# Reshaping a minibinder for anthranilate phosphoribosyltransferase

The target is anthranilate phosphoribosyltransferase protein.

Target sequence: MATAYVLINCELGSEEAIIGQLKGLEGVREVHGTFGAYDILAKIESDTVEKLRETITWKIRKIEKIRSTLTLMGIEGQT

Starting binder, 85 residues: QSPEEALEYLESFEDDEAKIAVALAYALGGDKEEQEFFVEYLSRELGVSLRDMKEYVRQQMETARDNPEAQREFRRLLEFLEERQ

Every structure and every change in binding described here comes from computation, not measurement.

## 1. Asp16Pro

The binder's Asp16, in helix 2, has no steady contact with the target. Would you keep the Asp16Pro mutant or drop it?

Result: Either way; predicted binding hardly shifts. Proline makes no lasting contact either, which probably explains the indifference, although the binder's Glu69 gains a hydrogen bond to the target's Ser68. The starting design remains the best design so far.

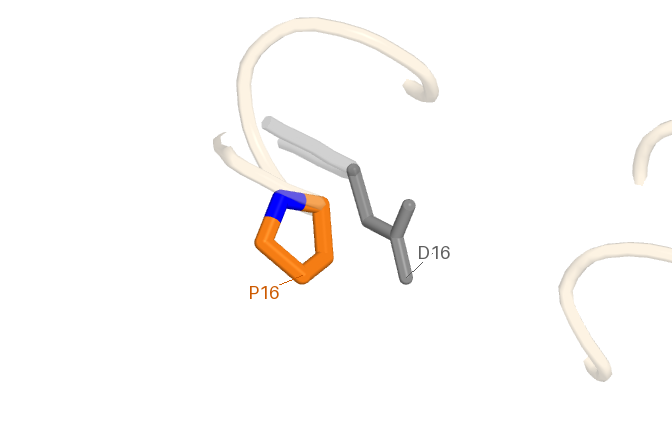
Asp16Pro, with the old side chain gray and the new one orange; target residues are blue in the close-ups, but none is near enough to appear here. Throughout, dashed lines are the polar contacts of just the one model drawn; the text counts only contacts that most of the models share.

## 2. Ile20Arg

The binder's Ile20, also in helix 2, does not reliably touch the target. For binding, is Ile20Arg an upgrade or a downgrade?

Result: Neither; a predicted sideways move. Arginine rests against the target's Ile75, while the binder's Thr63 loses the target's Met73. Gain and loss may cancel, and the substitution is left behind.

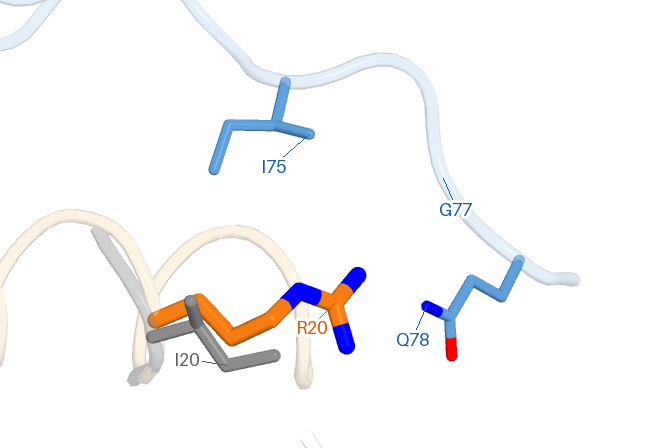
Ile20Arg with the target's Ile75, Gly77 and Gln78.

## 3. Gln1His/Glu34Asp/Gln59His

The binder's N-terminal Gln1 lies against the target's Phe35, which Glu34 in helix 3 only grazes. Gln59 in helix 4 brushes the target's Ile75 and Thr79. Are these substitutions likely to reinforce the interaction?

Result: No, it is predicted to stay about as it is. His1 and Asp34 make no steady contact, and His59 just reaches the target's Met73. Small gains around the target's Tyr5 and Gly33 may offset lost packing on its Phe35 and Leu70. The starting design stays.

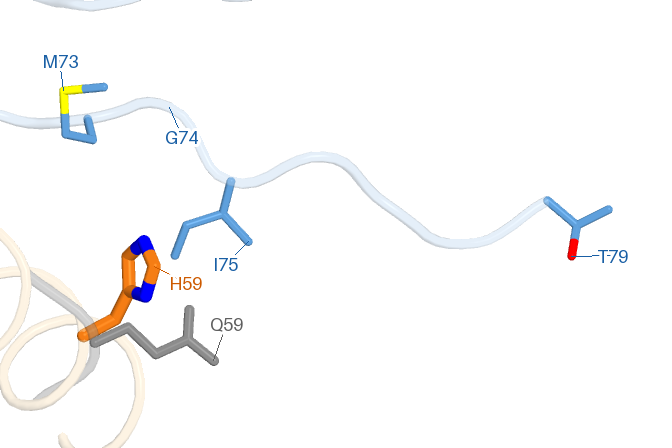
Gln59His with the target's Met73, Gly74, Ile75 and Thr79.

## 4. Tyr26Asp

The binder's Tyr26, in helix 2, leans on Thr34 and Phe35 in a target loop. Would you keep the Tyr26Asp mutant or drop it?

Result: Keep it; predicted binding improves greatly. Aspartate hydrogen-bonds to the backbone of the target's Ala37. The binder also settles differently, gaining contacts with the target's Tyr5, Gly33 and Ile75 while loosening others with Leu41, Leu72 and Met73. A short hydrogen-bond acceptor probably suits this loop's backbone better than a bulky ring does. This becomes the best design so far.

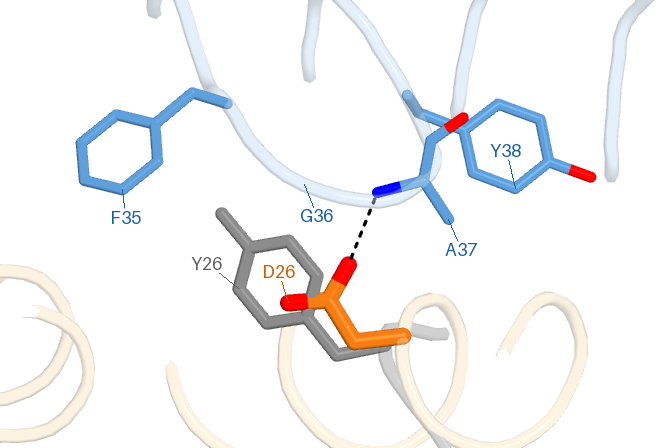
Tyr26Asp, with the old binder laid onto the new pose, beside the target's Phe35, Gly36, Ala37 and Tyr38.

## 5. Gly29Lys

In helix 2 of the best design so far, Gly29 scarcely meets the target's Ala37. Is Gly29Lys an upgrade or a downgrade for binding?

Result: A predicted upgrade. Lysine lies against the target's Ala37 and Tyr38. Its long hydrocarbon stem probably covers surface that glycine leaves bare, and lysine also favors a helix more than glycine does. The substitution is carried forward.

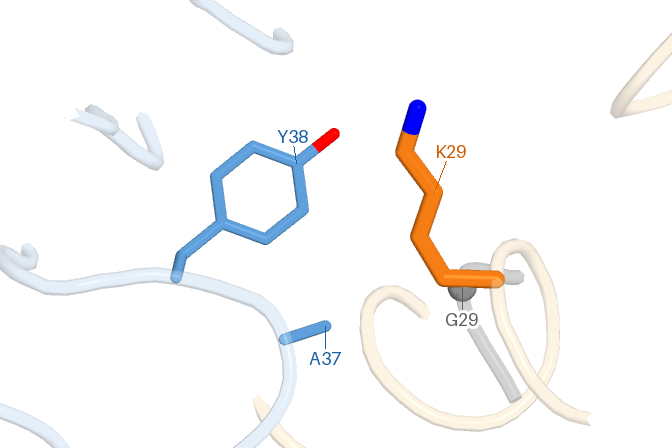
Gly29Lys with the target's Ala37 and Tyr38.

## 6. Glu17Pro/Asp26Gln/Tyr56Val

In the binder's helix 2, Glu17 hydrogen-bonds to the target's Tyr5 and touches Ile75 and the like-charged Glu76, while Asp26 holds the target's Ala37 backbone. Tyr56 in helix 4 hydrogen-bonds to the target's Met73 backbone and covers Met73 to Ile75, plus Gln78. Is this trio likely to strengthen the interaction?

Result: No, it is predicted to undermine it. Pro17 keeps the packing but lacks the hydrogen bond, Gln26 bonds to the backbone of the target's Phe35 and Ala37, and Val56 retains only the target's Gln78. The lost hydrogen bonds may matter, but no one substitution can be blamed. All three are discarded.

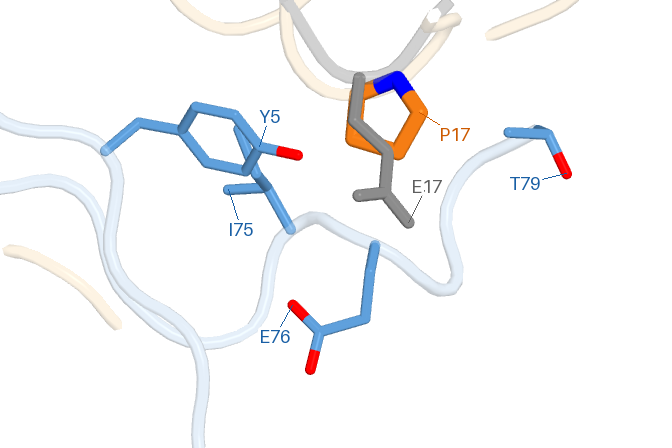
Glu17Pro with the target's Tyr5, Ile75, Glu76 and Thr79.

## 7. Tyr9Val/Glu17Ala/Ala18Met

The binder's Tyr9, in helix 1, rests on the target's Thr34 and Phe35, hydrogen-bonding to the latter's backbone. In helix 2, Glu17 still bonds to the target's Tyr5 and sits near Glu76, while Ala18 grazes the target's Tyr5 and Leu41. Would you keep this mutant or drop it?

Result: Keep it; modelled binding improves. Val9 stays on the target's Phe35 and Ala17 on its Tyr5. Met18 spreads across the target's strands, touching Tyr5, Glu30, His32, Leu41 and Lys43. Filling that surface and removing the repulsion with Glu76 plausibly outweigh the lost hydrogen bonds, though the effects cannot be separated. All three join the best design so far.

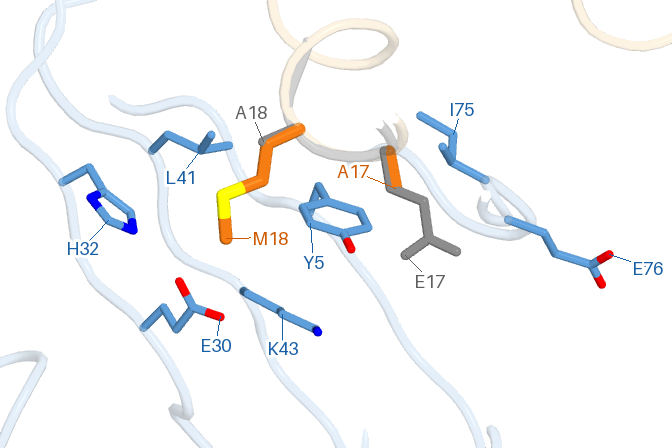
Glu17Ala and Ala18Met with the target's Tyr5, Glu30, His32, Leu41, Lys43, Ile75 and Glu76.

## 8. Val9Ala/Leu24Met/Leu46Asp/Tyr56Phe

The binder's Val9 touches the target's Phe35, and Leu24 in helix 2 skims the target's Leu72 and Ile75. Leu46 in helix 3 has no regular partner on the target. Tyr56 contacts the target's Met73 and Ile75, with a hydrogen bond to the Met73 backbone. For binding, is this mutant an upgrade or a downgrade?

Result: A large predicted downgrade. Ala9 keeps the target's Phe35 and Met24 meets its Leu72, but Phe56, lacking a hydroxyl, loses the hydrogen bond and holds only Ile75. Asp46 makes no steady contact, yet a charge replacing leucine could unsettle the binder's own fold. The cause remains uncertain, and the mutant is dropped.

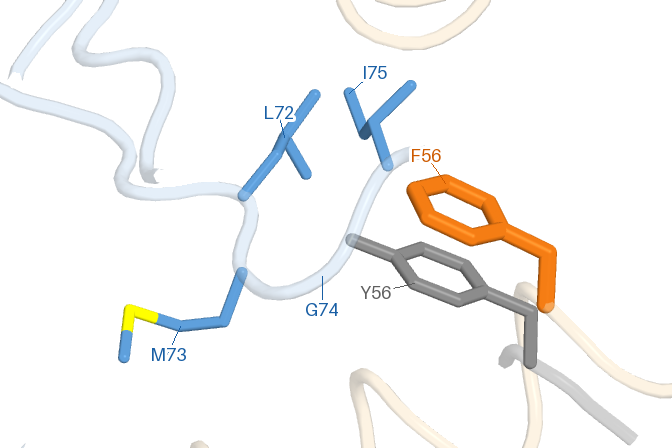
Tyr56Phe with the target's Leu72, Met73, Gly74 and Ile75.

## 9. Ala25Ser/Glu40Arg/Asp52Arg/Gln60Asn

The binder's Ala25, in helix 2, sits against the target's Leu7 and Tyr38. Glu40 in helix 3 and Asp52 in helix 4 lack steady target contacts, and Gln60 in helix 4 brushes the target's Thr71 to Met73. Is the interaction likely to be reinforced?

Result: Yes, reinforcement is predicted. Ser25 keeps alanine's partners, and Arg40 finds none. Arg52 forms a salt bridge with the target's Glu76. Asn60 touches the target's Leu72 and hydrogen-bonds to the Met73 backbone, which the binder's Tyr56 releases. The charge pairing and the shorter amide's fit are plausible contributors, though neither is tested alone. All four are carried forward.

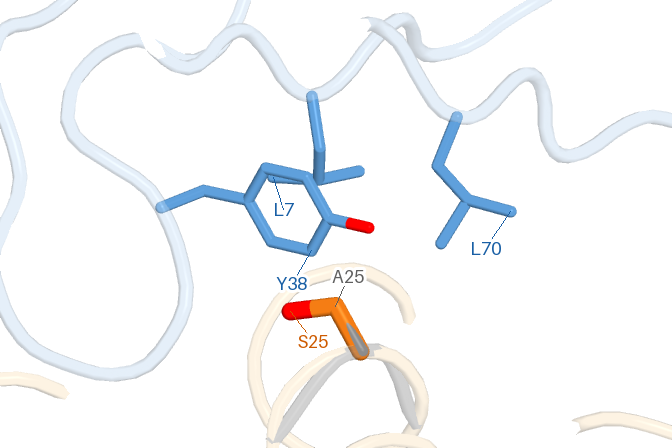
Ala25Ser with the target's Leu7, Tyr38 and Leu70.

## 10. Glu55Arg

The binder's Glu55, in helix 4, makes no lasting contact with the target. Would you keep the Glu55Arg mutant or drop it?

Result: Drop it; predicted binding suffers. Arginine finds no partner either. The binder's helix 1 gains contacts with the target's Thr34 and Phe35, while Met18 loses the target's Lys43. These distant shifts do not clearly explain the decline.

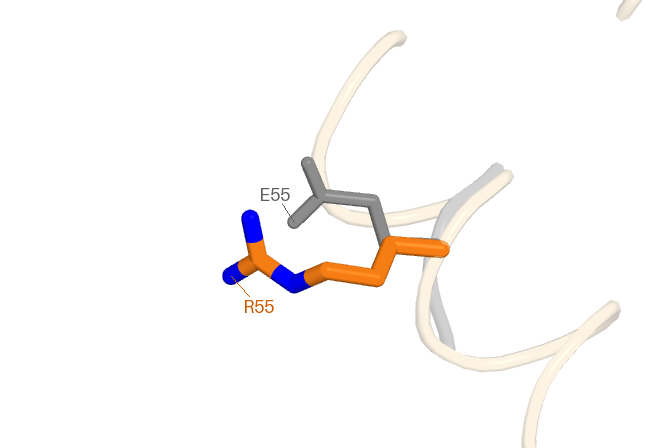
Glu55Arg, with no target residue near enough to be drawn.

## 11. Ile20Arg

In the best design so far, the binder's Ile20 now rests on the target's Ile75. Is Ile20Arg an upgrade or a downgrade for binding here?

Result: A large predicted downgrade, so isoleucine stays. Arginine trades that packing for a hydrogen bond to the Ile75 backbone. Unlike in mutant 2, isoleucine has a hydrophobic contact to lose, which may be why the same substitution now costs so much.

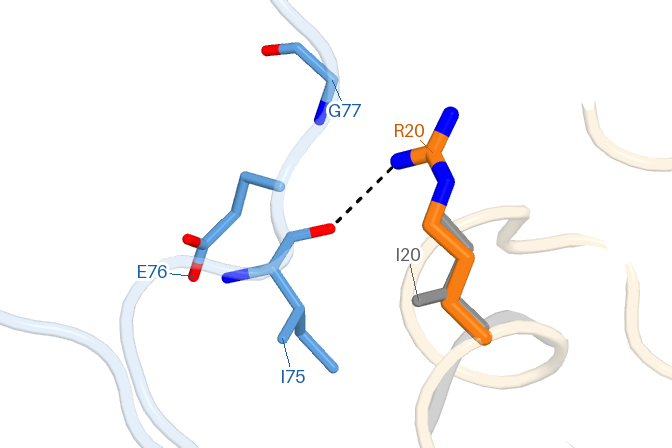
Ile20Arg with the target's Ile75, Glu76 and Gly77.

## 12. Leu7Val/Ile20Arg/Tyr56Val

The binder's Leu7, in helix 1, has no steady target partner. Ile20 touches the target's Ile75, and Tyr56 its Gly74 and Ile75. Are these substitutions likely to reinforce the interaction?

Result: No, the prediction is that they weaken it. Val7 remains uninvolved, and Val56 only skims the target's Met73 to Ile75. Arg20 touches the target's Ile75 and bonds to the backbone there and at Gly77. Arginine is a suspect, given its showing alone in mutant 11, but may share the blame. None of the three is kept.

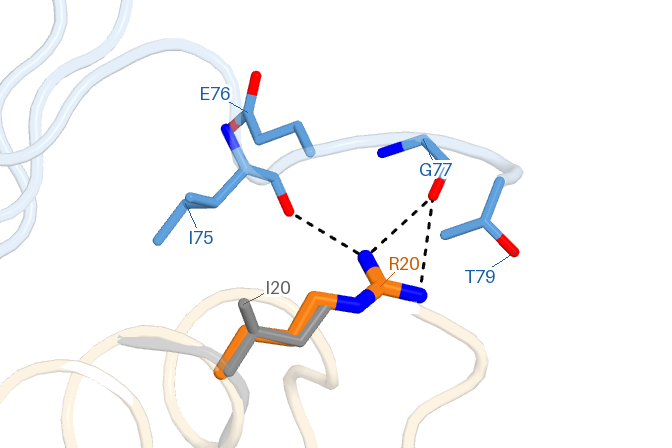
Ile20Arg with the target's Ile75, Glu76, Gly77 and Thr79.

## 13. Ala17Thr/Met18Ala/Asp26Ser/Tyr56Leu

The binder's Ala17 touches the target's Tyr5, Met18 spans the target's strands, Asp26 bonds to the target's Ala37 backbone, and Tyr56 lies on the target's Gly74 and Ile75. Would you keep this mutant or drop it?

Result: Drop it; computed binding suffers badly. Thr17 adds a hydrogen bond to the target's Tyr5, and Leu56 keeps tyrosine's partners. But Ala18 hardly reaches the strands, and Ser26 loses hold of the target. Giving up two apparent anchors at once probably outweighs the gains.

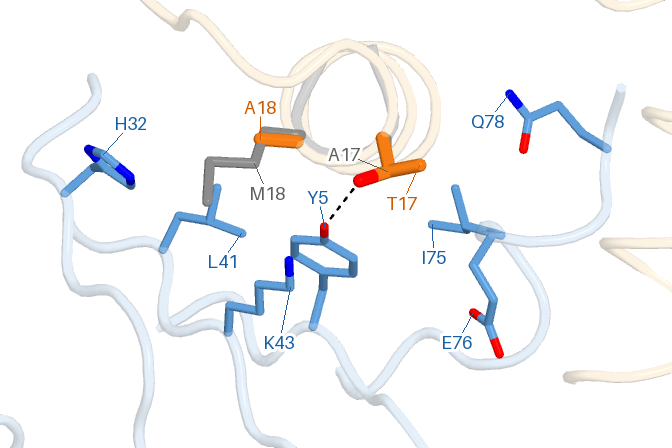
Ala17Thr and Met18Ala with the target's Tyr5, His32, Leu41, Lys43, Ile75, Glu76 and Gln78.

## 14. Tyr56Val/Gln59Met/Thr63Asn

In the binder's helix 4, Tyr56 covers the target's Gly74 and Ile75. Gln59 lightly touches the target's Met73 and Gly74, and Thr63 its Arg53 and Met73. For binding, is this mutant an upgrade or a downgrade?

Result: A predicted upgrade. Val56 and Asn63 make only glancing contact, but Met59 settles onto the target's Met73 and Gly74, and the binder's Arg52 gains a hydrogen bond to the Gly74 backbone. Methionine's nonpolar packing may compensate for the missing ring, something mutants 6 and 12 lacked when they carried Val56. The three together form the new best design so far.

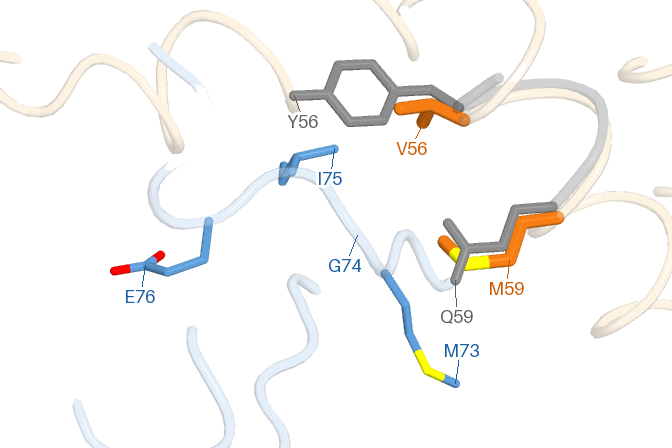
Tyr56Val and Gln59Met with the target's Met73, Gly74, Ile75 and Glu76.

## 15. Ile20Arg

With helix 4 remodelled, the binder's Ile20 still lies against the target's Ile75. Is Ile20Arg likely to reinforce the interaction?

Result: No, it is expected to undermine it. Arginine both touches the target's Ile75 and bonds to its backbone, but the binder's Ala17 loses contact with that residue. Once this hydrophobic patch has formed, a long charged side chain seems to fit it less well than isoleucine, which is retained.

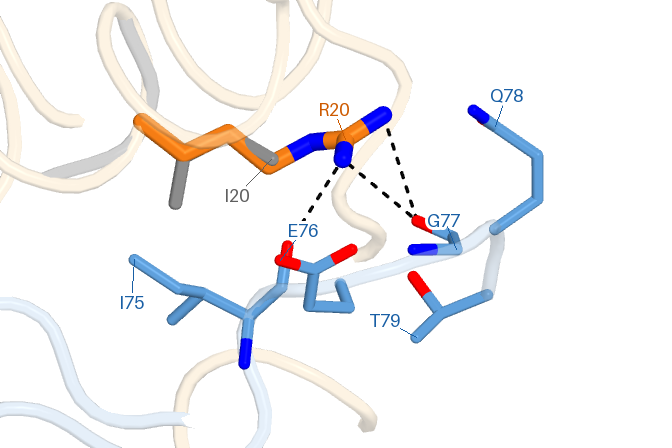
Ile20Arg with the target's Ile75, Glu76, Gly77, Gln78 and Thr79.

## 16. Met18Ala/Ala21Val/Lys29Gly

In the binder's helix 2, Met18 stretches over the target's strands, Ala21 touches the target's Tyr5, and Lys29 rests on the target's Ala37 and Tyr38. Would you keep this mutant or drop it?

Result: Drop it; predicted binding falls sharply. Val21 reaches the target's Tyr5, Leu7, Leu72 and Ile75, but Ala18 loses most of methionine's contacts and Gly29 has no steady ones. The binder's Phe13 and Leu28 also lose the target's Leu41 and Leu70, respectively. Removing two long side chains is the likely cost, consistent with mutants 5, 7 and 13, though valine could also crowd the interface.

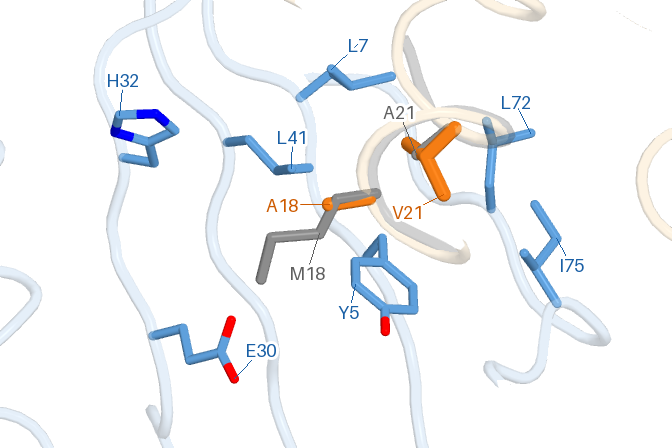
Ala21Val and Met18Ala with the target's Tyr5, Leu7, Glu30, His32, Leu41, Leu72 and Ile75.

## The best design overall

Mutant 14, which also carries the substitutions of mutants 4, 5, 7 and 9, is the best design. It is predicted to bind far better than the starting design, with a confidently modelled interface.

Final sequence: QSPEEALEVLESFEDDAMKIAVALSDALKGDKEEQEFFVRYLSRELGVSLRRMKEVVRMNMENARDNPEAQREFRRLLEFLEERQ

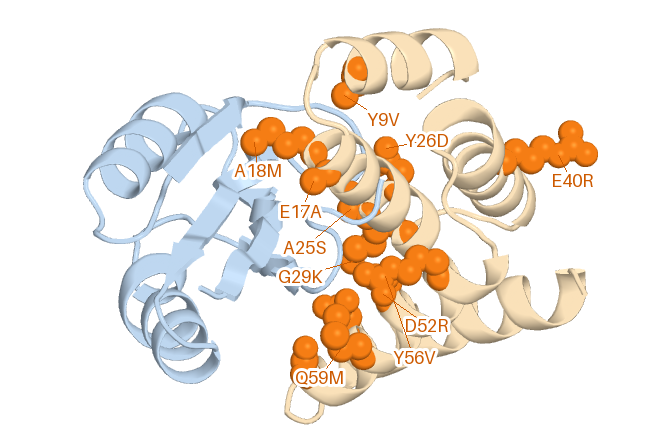
The final complex, with the target pale blue, the binder pale orange and the side chains that differ from the start as orange spheres.

## What does this target want from a binder?

The predictions favor a binder whose helix 2 lies across the target's strands. A long, flexible, nonpolar side chain at binder position 18 covers the target's Tyr5, His32 and Leu41, flanked by Phe13 and by small residues at 17, 21 and 25. The binder's Leu28 and Phe74 add hydrophobic cover over the target's Leu70.

At the target's Thr34 to Tyr38 loop, the clearest predicted gains come from aspartate at binder position 26, bonding to the backbone, and lysine at 29, supplying packing. Along the target's Leu72 to Gln78, the models favor isoleucine at binder position 20. They also support Met59 for packing and Arg52 and Asn60 for backbone hydrogen bonds, although these three arrive only alongside other substitutions.

The predictions argue against tyrosine at 26, glycine at 29, arginine at 55, and arginine at 20 once isoleucine there meets the target's Ile75. With less certainty, they disfavor alanine at 18 and an acidic side chain beside the target's Glu76.